The target was an FAD-binding FR-type domain-containing protein from Burkholderia territorii, possibly one domain of it.

Target sequence: MHARYEFIVRAWEALGPHIRRARLQPVGAAWPAFAAGQYLKVRGEDGRAACFSIASAPGSDTIELHIEAQAGSMTAPLLAQRHRDGLPIAVEMPFGACTLSGTRGPVLFVAGHSGFAQAKSLLDQLCIDAHASSAALLWSADADYEHANADALRRYTERLDFRYRSIRPDAPPEARSAALSEVLRQFQRDTPTGTVVVSGSRELTQAVLRHGLTVKSDMLPG

Starting minibinder: MKYGDYEVIELKSKSGKNKIFQIKYTGNPYESALVYLKGKSKKKATEKDIEEAIKIFEKEYPELVK

Co-folded model of the target and the binder:
């Protein structure tokens, strides 16, 4: 149930040396429908599509993307050019089932680097909902990317019952594994019926699954 | 800024509802957590605020102080 749209890139901002924020606005009058946690596809000039989590909640005045811009990226140069020239981009949306649908009680978000985009959409949605919500986030991010999202983290501490831990991606593997295990065990003790949303690699998703919690992830079948 | 064995960064708040600190123990350079002091004014954090935040960090995140 997706469709094709055109968007203008209204803003193109650095979030760190290798990651950009794009803020999109539809060319037409209507905002495309989506649910928090869903992603979109940007269609390049060569006909290939790249997937990006929508890093904003429905009803926001923008569609926000976090775009890794390493050497070899085709999407980052395209969006930079379209932003400079005021030209539209082709987008297909929405995609994905990793949403808050059917989710009750506290949610733990486990995000690997730019997987934070999906977690941000879901956390923003929790802030919009009229219920007092309990949420936690473990985020593996570079300091620059974390700092660039400090306003979002601040909002979560003010709008939700929110706990946050970060760990640097260059931490030793045993430290990353230990941090994950500790956060998961504490969540399981505190909220045995809670849901873990994993926004990252298949490997990260499998590590979380081994703890026997309810897990949502785009990396799971079905 | 350093406060003993901790690095403490205040996250600025436009609302002024909470004073919010990101705290890292210097012996654990890879991990940090947020601590906040509810119901605080928009005034700059005092040394007393930072000392309180560090105590909360030590209580809530003892695993990060190792």
């Amino acid at each position: 149930m997706h469709a094709r749209y055109e968007f203008i890139v209204r803003a193109w901002e650095a979030l760190g040396p290798h990651i950009r924020r794009a803020r999109l606005q539809p060319v037409g009058a209507a905002w495309p429908a989506f649910a928090a946690g869903q992603y979109l596809k940007v269609r390049g000039e060569d006909g290939r599509a790249a997937c990006f989590s929508i890093a904003s909640a429905p009803g926001s005045d923008t569609i926000e993307l976090h775009i890794e811009a390493q050497a070899g990226s085709m999407t980052a140069p395209l969006l930079a050019q379209r932003h400079r020239d005021g030209l539209p981009i082709a987008v297909e949306m929405p995609f994905g089932a990793c949403t808050l649908s059917g989710t009750r009680g506290p949610v733990l978000f486990v995000a690997g680097h730019s997987g934070f985009a999906q977690a941000k959409s879901l956390l923003d949605q929790l802030c919009i909902d009229a219920h007092a919500s309990s949420a936690a986030l473990l985020w593996s991010a570079d300091a620059d990317y974390e700092h660039a999202n400090a306003d979002a983290l601040r909002r979560y501490t003010e709008r939700l019952d929110f706990r946050y831990r970060s760990i640097r991606p260059d931490a030793p593997p045993e430290a990353r594994s230990a941090a994950l295990s500790e956060v998961l065990r504490q969540f399981q003790r505190d909220t045995p019926t809670g849901t873990v949303v994993v926004s990252g690699s298949r490997e990260l998703t499998q590590a979380v699954l081994r703890h026997g919690l309810t897990v949502k992830s785009d990396m799971l079948p079905g | 800024m350093k406060y003993g064995d901790y690095e403490v960064i205040e996250l600025k708040s436009k609302s002024g509802k909470n004073k919010i600190f990101q705290i890292k123990y210097t012996g654990n350079p890879y991990e940090s957590a947020l601590v906040y002091l509810k119901g605080k004014s928009k005034k700059k954090a005092t040394e007393k605020d930072i000392e309180e935040a560090i105590k909360i960090f030590e209580k809530e995140y003892p695993e990060l102080v190792k």

Every structure and binding outcome here was computed, not measured.

The first mutant changed binder Tyr30 to Phe and Leu34 to Gln, and it scored far below the starting design. Tyr30 had lain against the target's Asp170, Ala171 and Pro172, while Leu34, on a strand paired with the target, had rested on target Tyr164. No reliable binding arrangement emerged. Polar glutamine may have suited that aromatic neighbour poorly, although the lost Tyr30 hydroxyl could also have mattered.

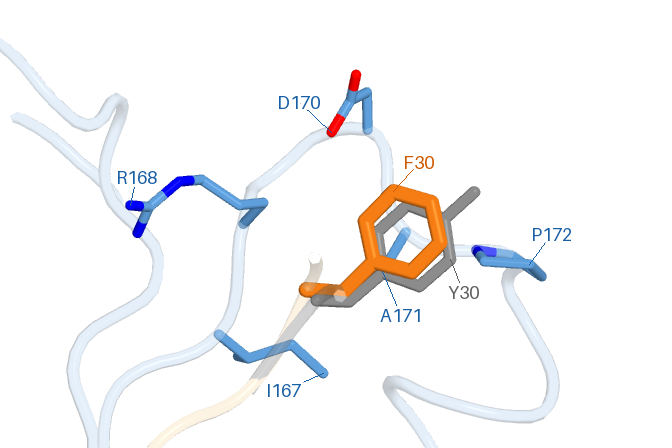
Binder Tyr30 to Phe near target Arg168, Asp170, Ala171 and Pro172, with the old side chain gray, the new one orange and target residues blue. These views use one predicted model apiece and draw its polar contacts as dashes; only those that persist from model to model count as bonds in the text.

Changing binder Ile9 to Lys and Gln22 to Lys gave a mutant predicted to bind more tightly. Gln22 had hydrogen-bonded to target Glu146; the longer, positively charged lysine formed a salt bridge there and also hydrogen-bonded to target Ser166. Lys9 only grazed target His147, so the charge pair was the likelier cause, though neither edit was tested alone. Both were carried forward in the incumbent, the best design so far.

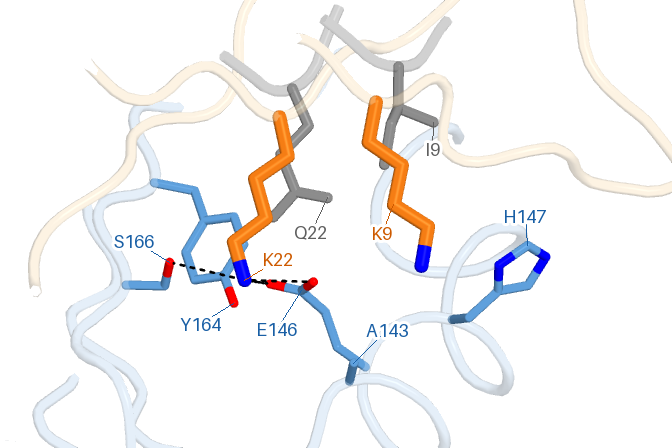
Binder Gln22 to Lys and Ile9 to Lys near target Glu146, His147 and Ser166.

With binder Leu11 to Ala and Lys14 to Leu, the next mutant was far inferior by the score and had no dependable placement. Leu11 had brushed target Ala150 and Leu153, and the Lys14 backbone had hydrogen-bonded to target Asp151. Shrinking one side chain and removing a positive charge near an aspartate may have unsettled this loop.

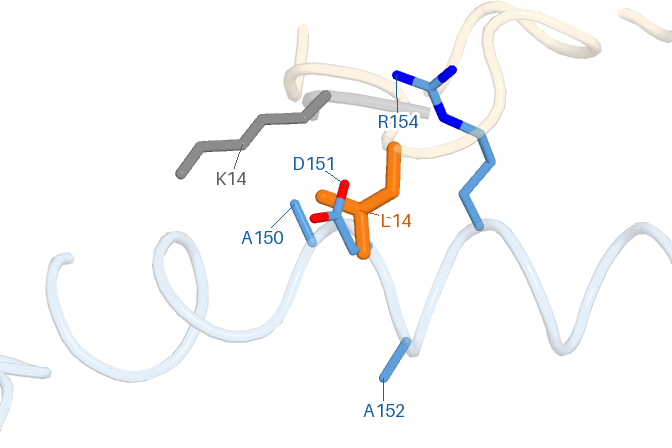
Binder Lys14 to Leu, overlaid on the earlier pose, near target Asp151 and Arg154.

Binder Glu31 to Asp and Glu60 to Pro scored far below the incumbent, leaving the binding position uncertain. The glutamates had formed salt bridges with target Arg165 and Arg163, respectively. Aspartate has less reach, and proline both removes a charge and tends to disrupt a helix like the one holding residue 60.

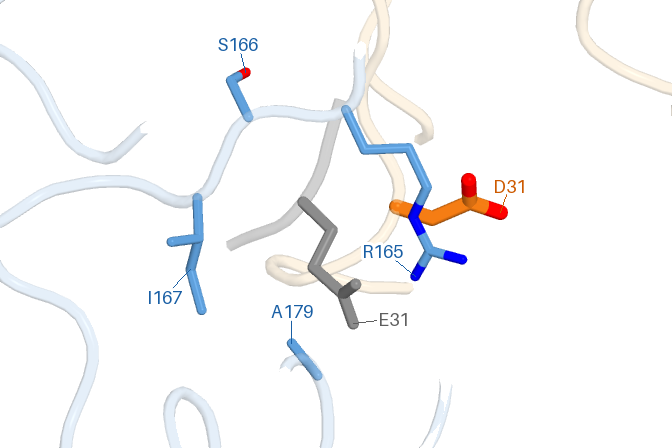
Binder Glu31 to Asp, overlaid on the earlier pose, near target Arg165, Ile167 and Ala179.

A mutant carrying binder Ser13 to Leu and Glu63 to Phe was predicted to bind more weakly. Leucine touched target Asp151 and Arg154 without the hydrogen bonds serine had made to them. Phenylalanine likewise lay against target Arg165 without glutamate's salt bridge. Nonpolar bulk was apparently a poor substitute for polar bonds on this charged surface.

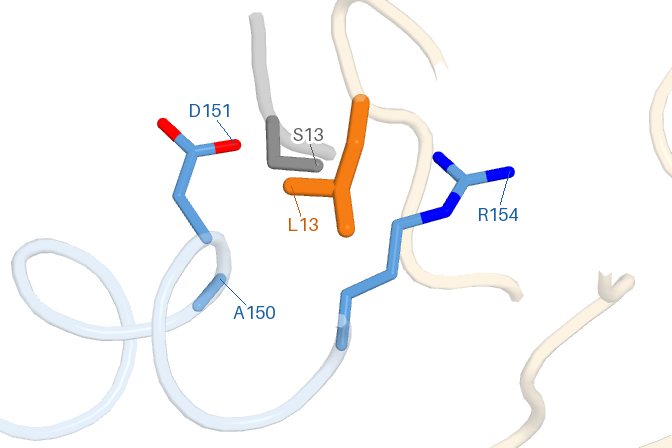
Binder Ser13 to Leu near target Ala150, Asp151 and Arg154.

At the same binder positions, Ser13 to Arg and Glu63 to Thr proved far inferior by the score. No convincing complex was modelled. Arginine may have been too large for serine's place against target Ala150 and Asp151, and it would have brought a like charge near target Arg154. Threonine could not supply the salt bridge to target Arg165.

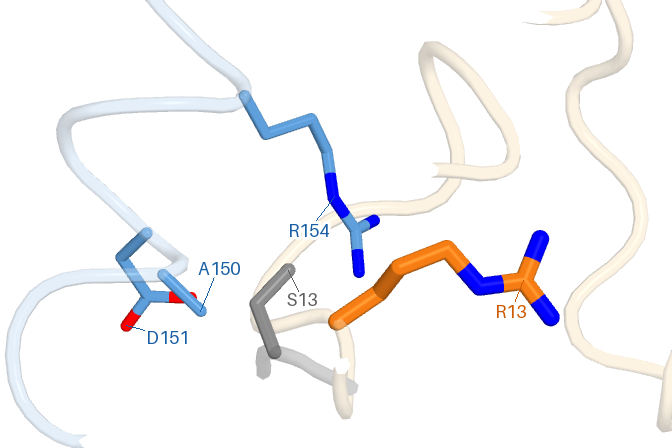
Binder Ser13 to Arg, overlaid on the earlier pose, near target Ala150, Asp151 and Arg154.

The binder edits Gly16 to Glu and Asn18 to Arg scored below the incumbent. Asn18 had hydrogen-bonded to Arg154, Thr157 and Glu158 on a target helix, whereas arginine bonded only to the Thr157 backbone. Glu16 found no lasting partner, and binder Lys14 and Lys17 lost their backbone bonds to the helix, suggesting a disturbed loop.

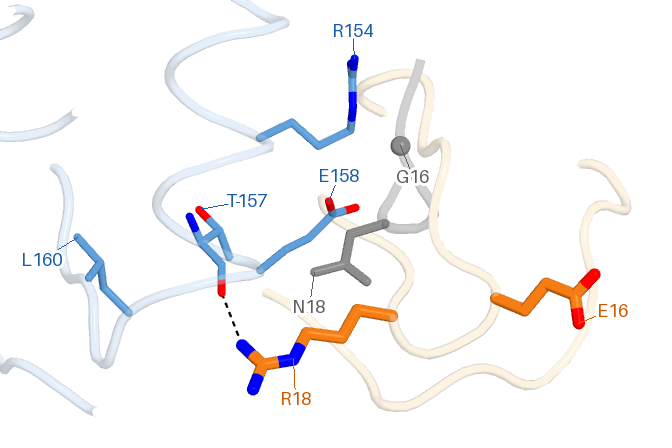
Binder Asn18 to Arg and Gly16 to Glu near target Arg154, Thr157 and Glu158.

Binder Glu60 to Asp and Tyr61 to Trp yielded a mutant superior by the score. Aspartate kept a backbone hydrogen bond to target Arg163 but gave up the salt bridge. Tyrosine had lain against target Arg163 and Arg165, and tryptophan reached target Tyr164 as well. Broad aromatic rings pack well against arginines, which may have outweighed the lost charge pair. Both edits were retained in the new incumbent.

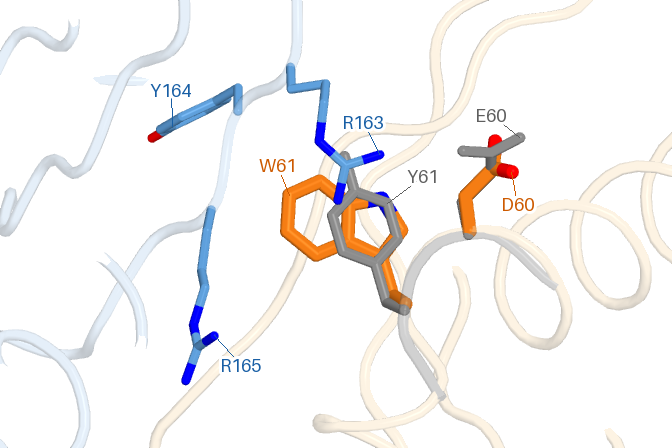
Binder Tyr61 to Trp and Glu60 to Asp near target Arg163, Tyr164 and Arg165.

Replacing binder Ser15 with Val and Ala33 with Ile led to much weaker predicted binding. Valine preserved the backbone bond to target Arg154, and isoleucine touched target Arg165 more fully than alanine had. However, binder Ser13 lost its packing against target Ala150 and Asp151, and binder Lys14 its bond to the latter. One of the branched side chains may have shifted the loop.

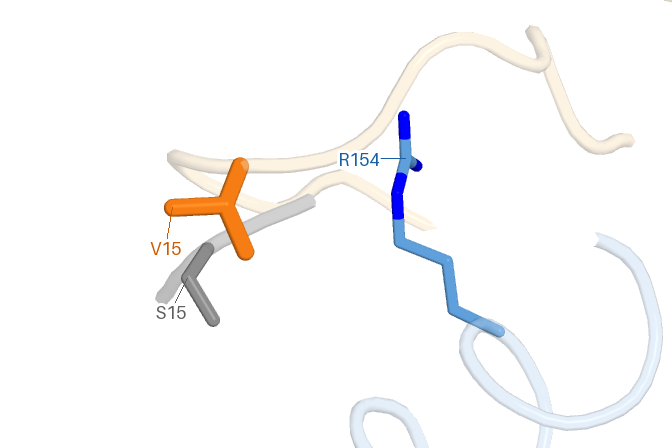
Binder Ser15 to Val near target Arg154.

The mutant with binder Lys17 to Leu and Trp61 to Leu scored far below the incumbent. Residue 17 lost its backbone hydrogen bond to target Glu158. Where tryptophan had covered target Arg163, Tyr164 and Arg165, leucine merely skimmed Arg165, suggesting that hydrophobicity without a broad ring was insufficient.

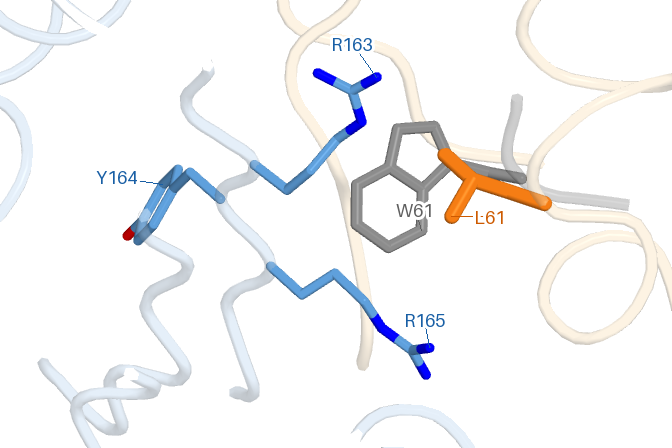
Binder Trp61 to Leu near target Arg163, Tyr164 and Arg165.

Binder Glu31 to Gly and Trp61 to Tyr were together predicted to bind much more weakly. Glycine, a poor strand former, surrendered the salt bridge to target Arg165 and the contact with target Ile167. Tyrosine bonded to the target Tyr164 backbone but lost tryptophan's packing. Earlier incumbents had tolerated Tyr61, so glycine probably contributed to the fall.

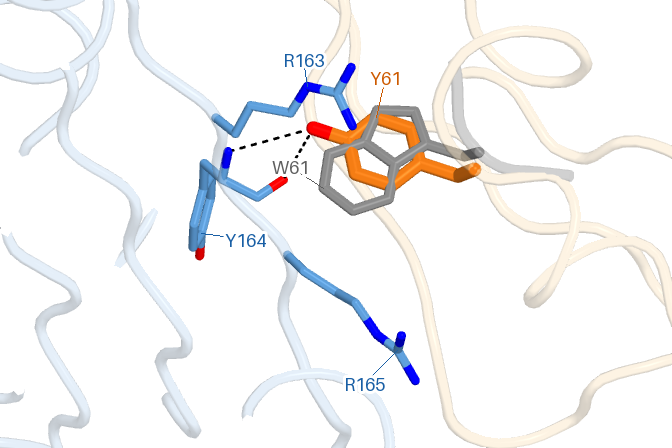
Binder Trp61 to Tyr near target Arg163, Tyr164 and Arg165.

Next came binder Gly16 to Ala and Glu63 to Asn, a mutant far inferior by the score. Neutral asparagine still touched target Glu182 but lacked the salt bridge to target Arg165. Alanine, like glycine, made little contact, yet binder Lys14 lost its bond to target Asp151. The loop may have needed glycine's backbone freedom.

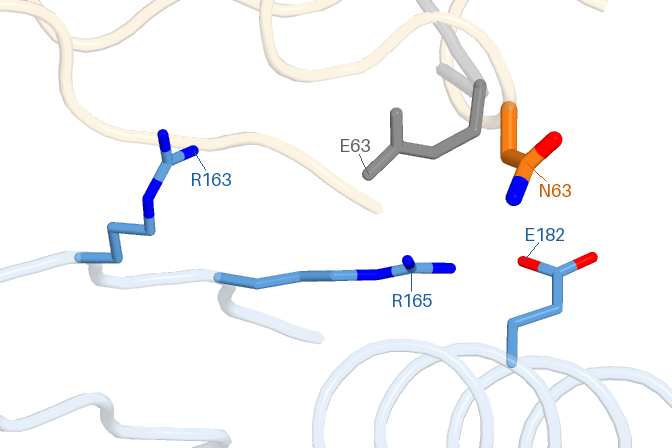
Binder Glu63 to Asn near target Arg163, Arg165 and Glu182.

Predicted binding weakened with binder Gly16 to Asn and Glu31 to Gln. Glutamine, similar in size to glutamate but uncharged, reduced the salt bridge with target Arg165 to a hydrogen bond. Asn16 made no consistent contact, and binder Lys17 and Asn18 lost their backbone bonds to target Glu158, again suggesting that the loop preferred glycine.

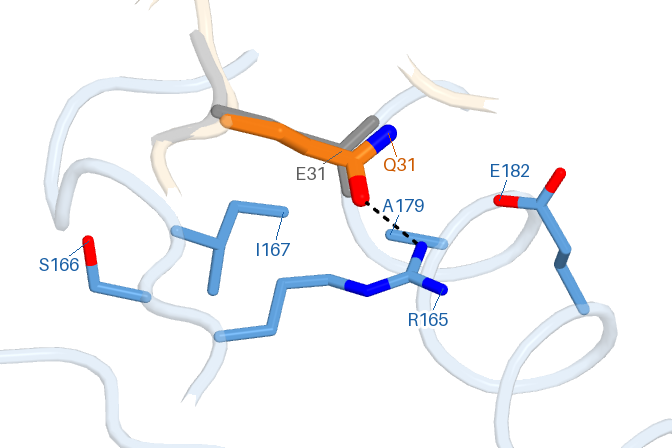
Binder Glu31 to Gln near target Arg165, Ile167 and Ala179.

Two conservative binder edits, Lys12 to Arg and Glu63 to Asp, scored below the incumbent. Residue 12 lost its backbone bond to target His147 and only brushed target Arg154. Aspartate kept the salt bridge to target Arg165 but sat close to the like charge of target Glu182. Preserving charge had not preserved the geometry.

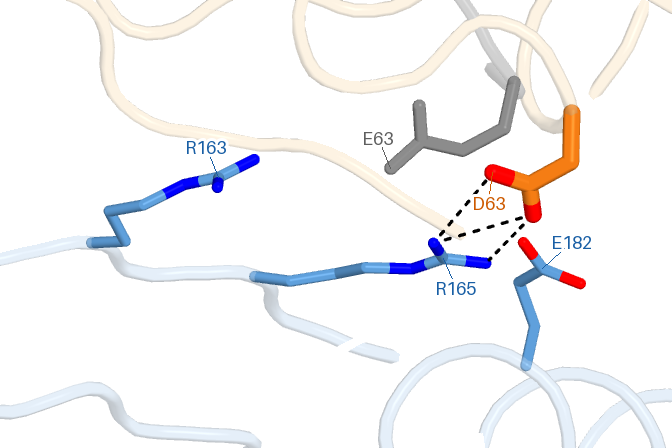
Binder Glu63 to Asp near target Arg163, Arg165 and Glu182.

Binder Asn18 to Tyr and Ser32 to His gave a mutant predicted to bind far more weakly. Histidine added hydrogen bonds to target Glu146 and Ser166, but tyrosine lost asparagine's bond to target Thr157 and its backbone bonds to target Arg154 and Glu158. The binder shifted, perhaps to accommodate the larger rings, and its Ser13 lost contacts with the target helix.

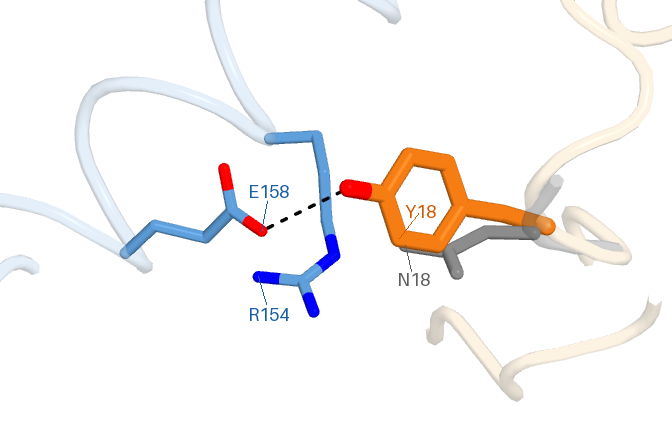
Binder Asn18 to Tyr near target Arg154 and Glu158, with the old binder overlaid on the new pose.

Binder Glu31 to Pro and Ser32 to Ala scored far below the incumbent. The salt bridge to target Arg165 and the backbone pairing with target Ser166 disappeared, and the binder settled elsewhere, by target Ala71. Proline lacks a backbone NH and fits strands poorly, so it plausibly disrupted the pairing.

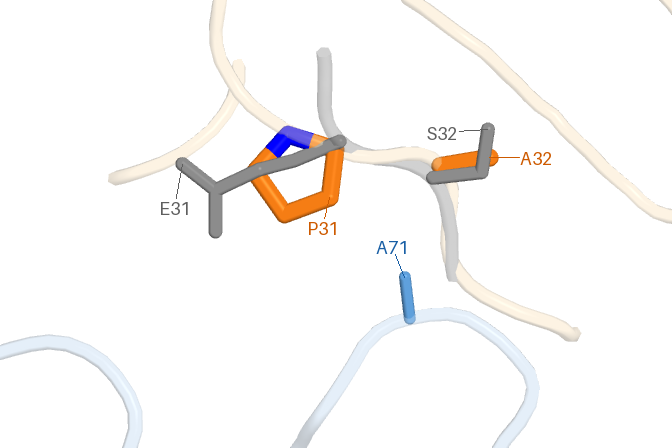
Binder Glu31 to Pro and Ser32 to Ala near target Ala71, with the old binder overlaid on the new pose.

The best design overall therefore combined Ile9 to Lys, Gln22 to Lys, Glu60 to Asp and Tyr61 to Trp. It scored far above the starting design, and its interface was predicted with confidence.

Final sequence: MKYGDYEVKELKSKSGKNKIFKIKYTGNPYESALVYLKGKSKKKATEKDIEEAIKIFEKDWPELVK

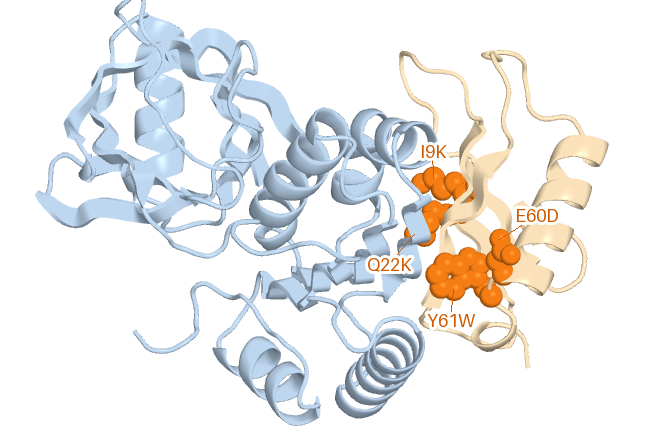
The whole final complex, with the target pale blue, the binder pale orange and side chains that differ from the start as orange spheres.

Because edits came in pairs, the preferences of single positions remained inferences. The predictions favored a binder whose Tyr30, Ser32 and Leu34 paired through their backbones with target Arg168, Ser166 and Tyr164, with a nonpolar side chain at binder position 34. They favored lysine at binder position 22 for target Glu146, full-length glutamates at binder positions 31 and 63 for target Arg165, and a broad aromatic ring at binder position 61, across target Arg163 to Arg165.

Against the target helix, the predictions favored a binder loop with small polar residues at 13, 15 and 18 and glycine at 16, its backbone bonding to target Asp151, Arg154 and Glu158. They disfavored added bulk in that loop, proline or glycine at binder position 31, and shortening or neutralizing either glutamate facing target Arg165.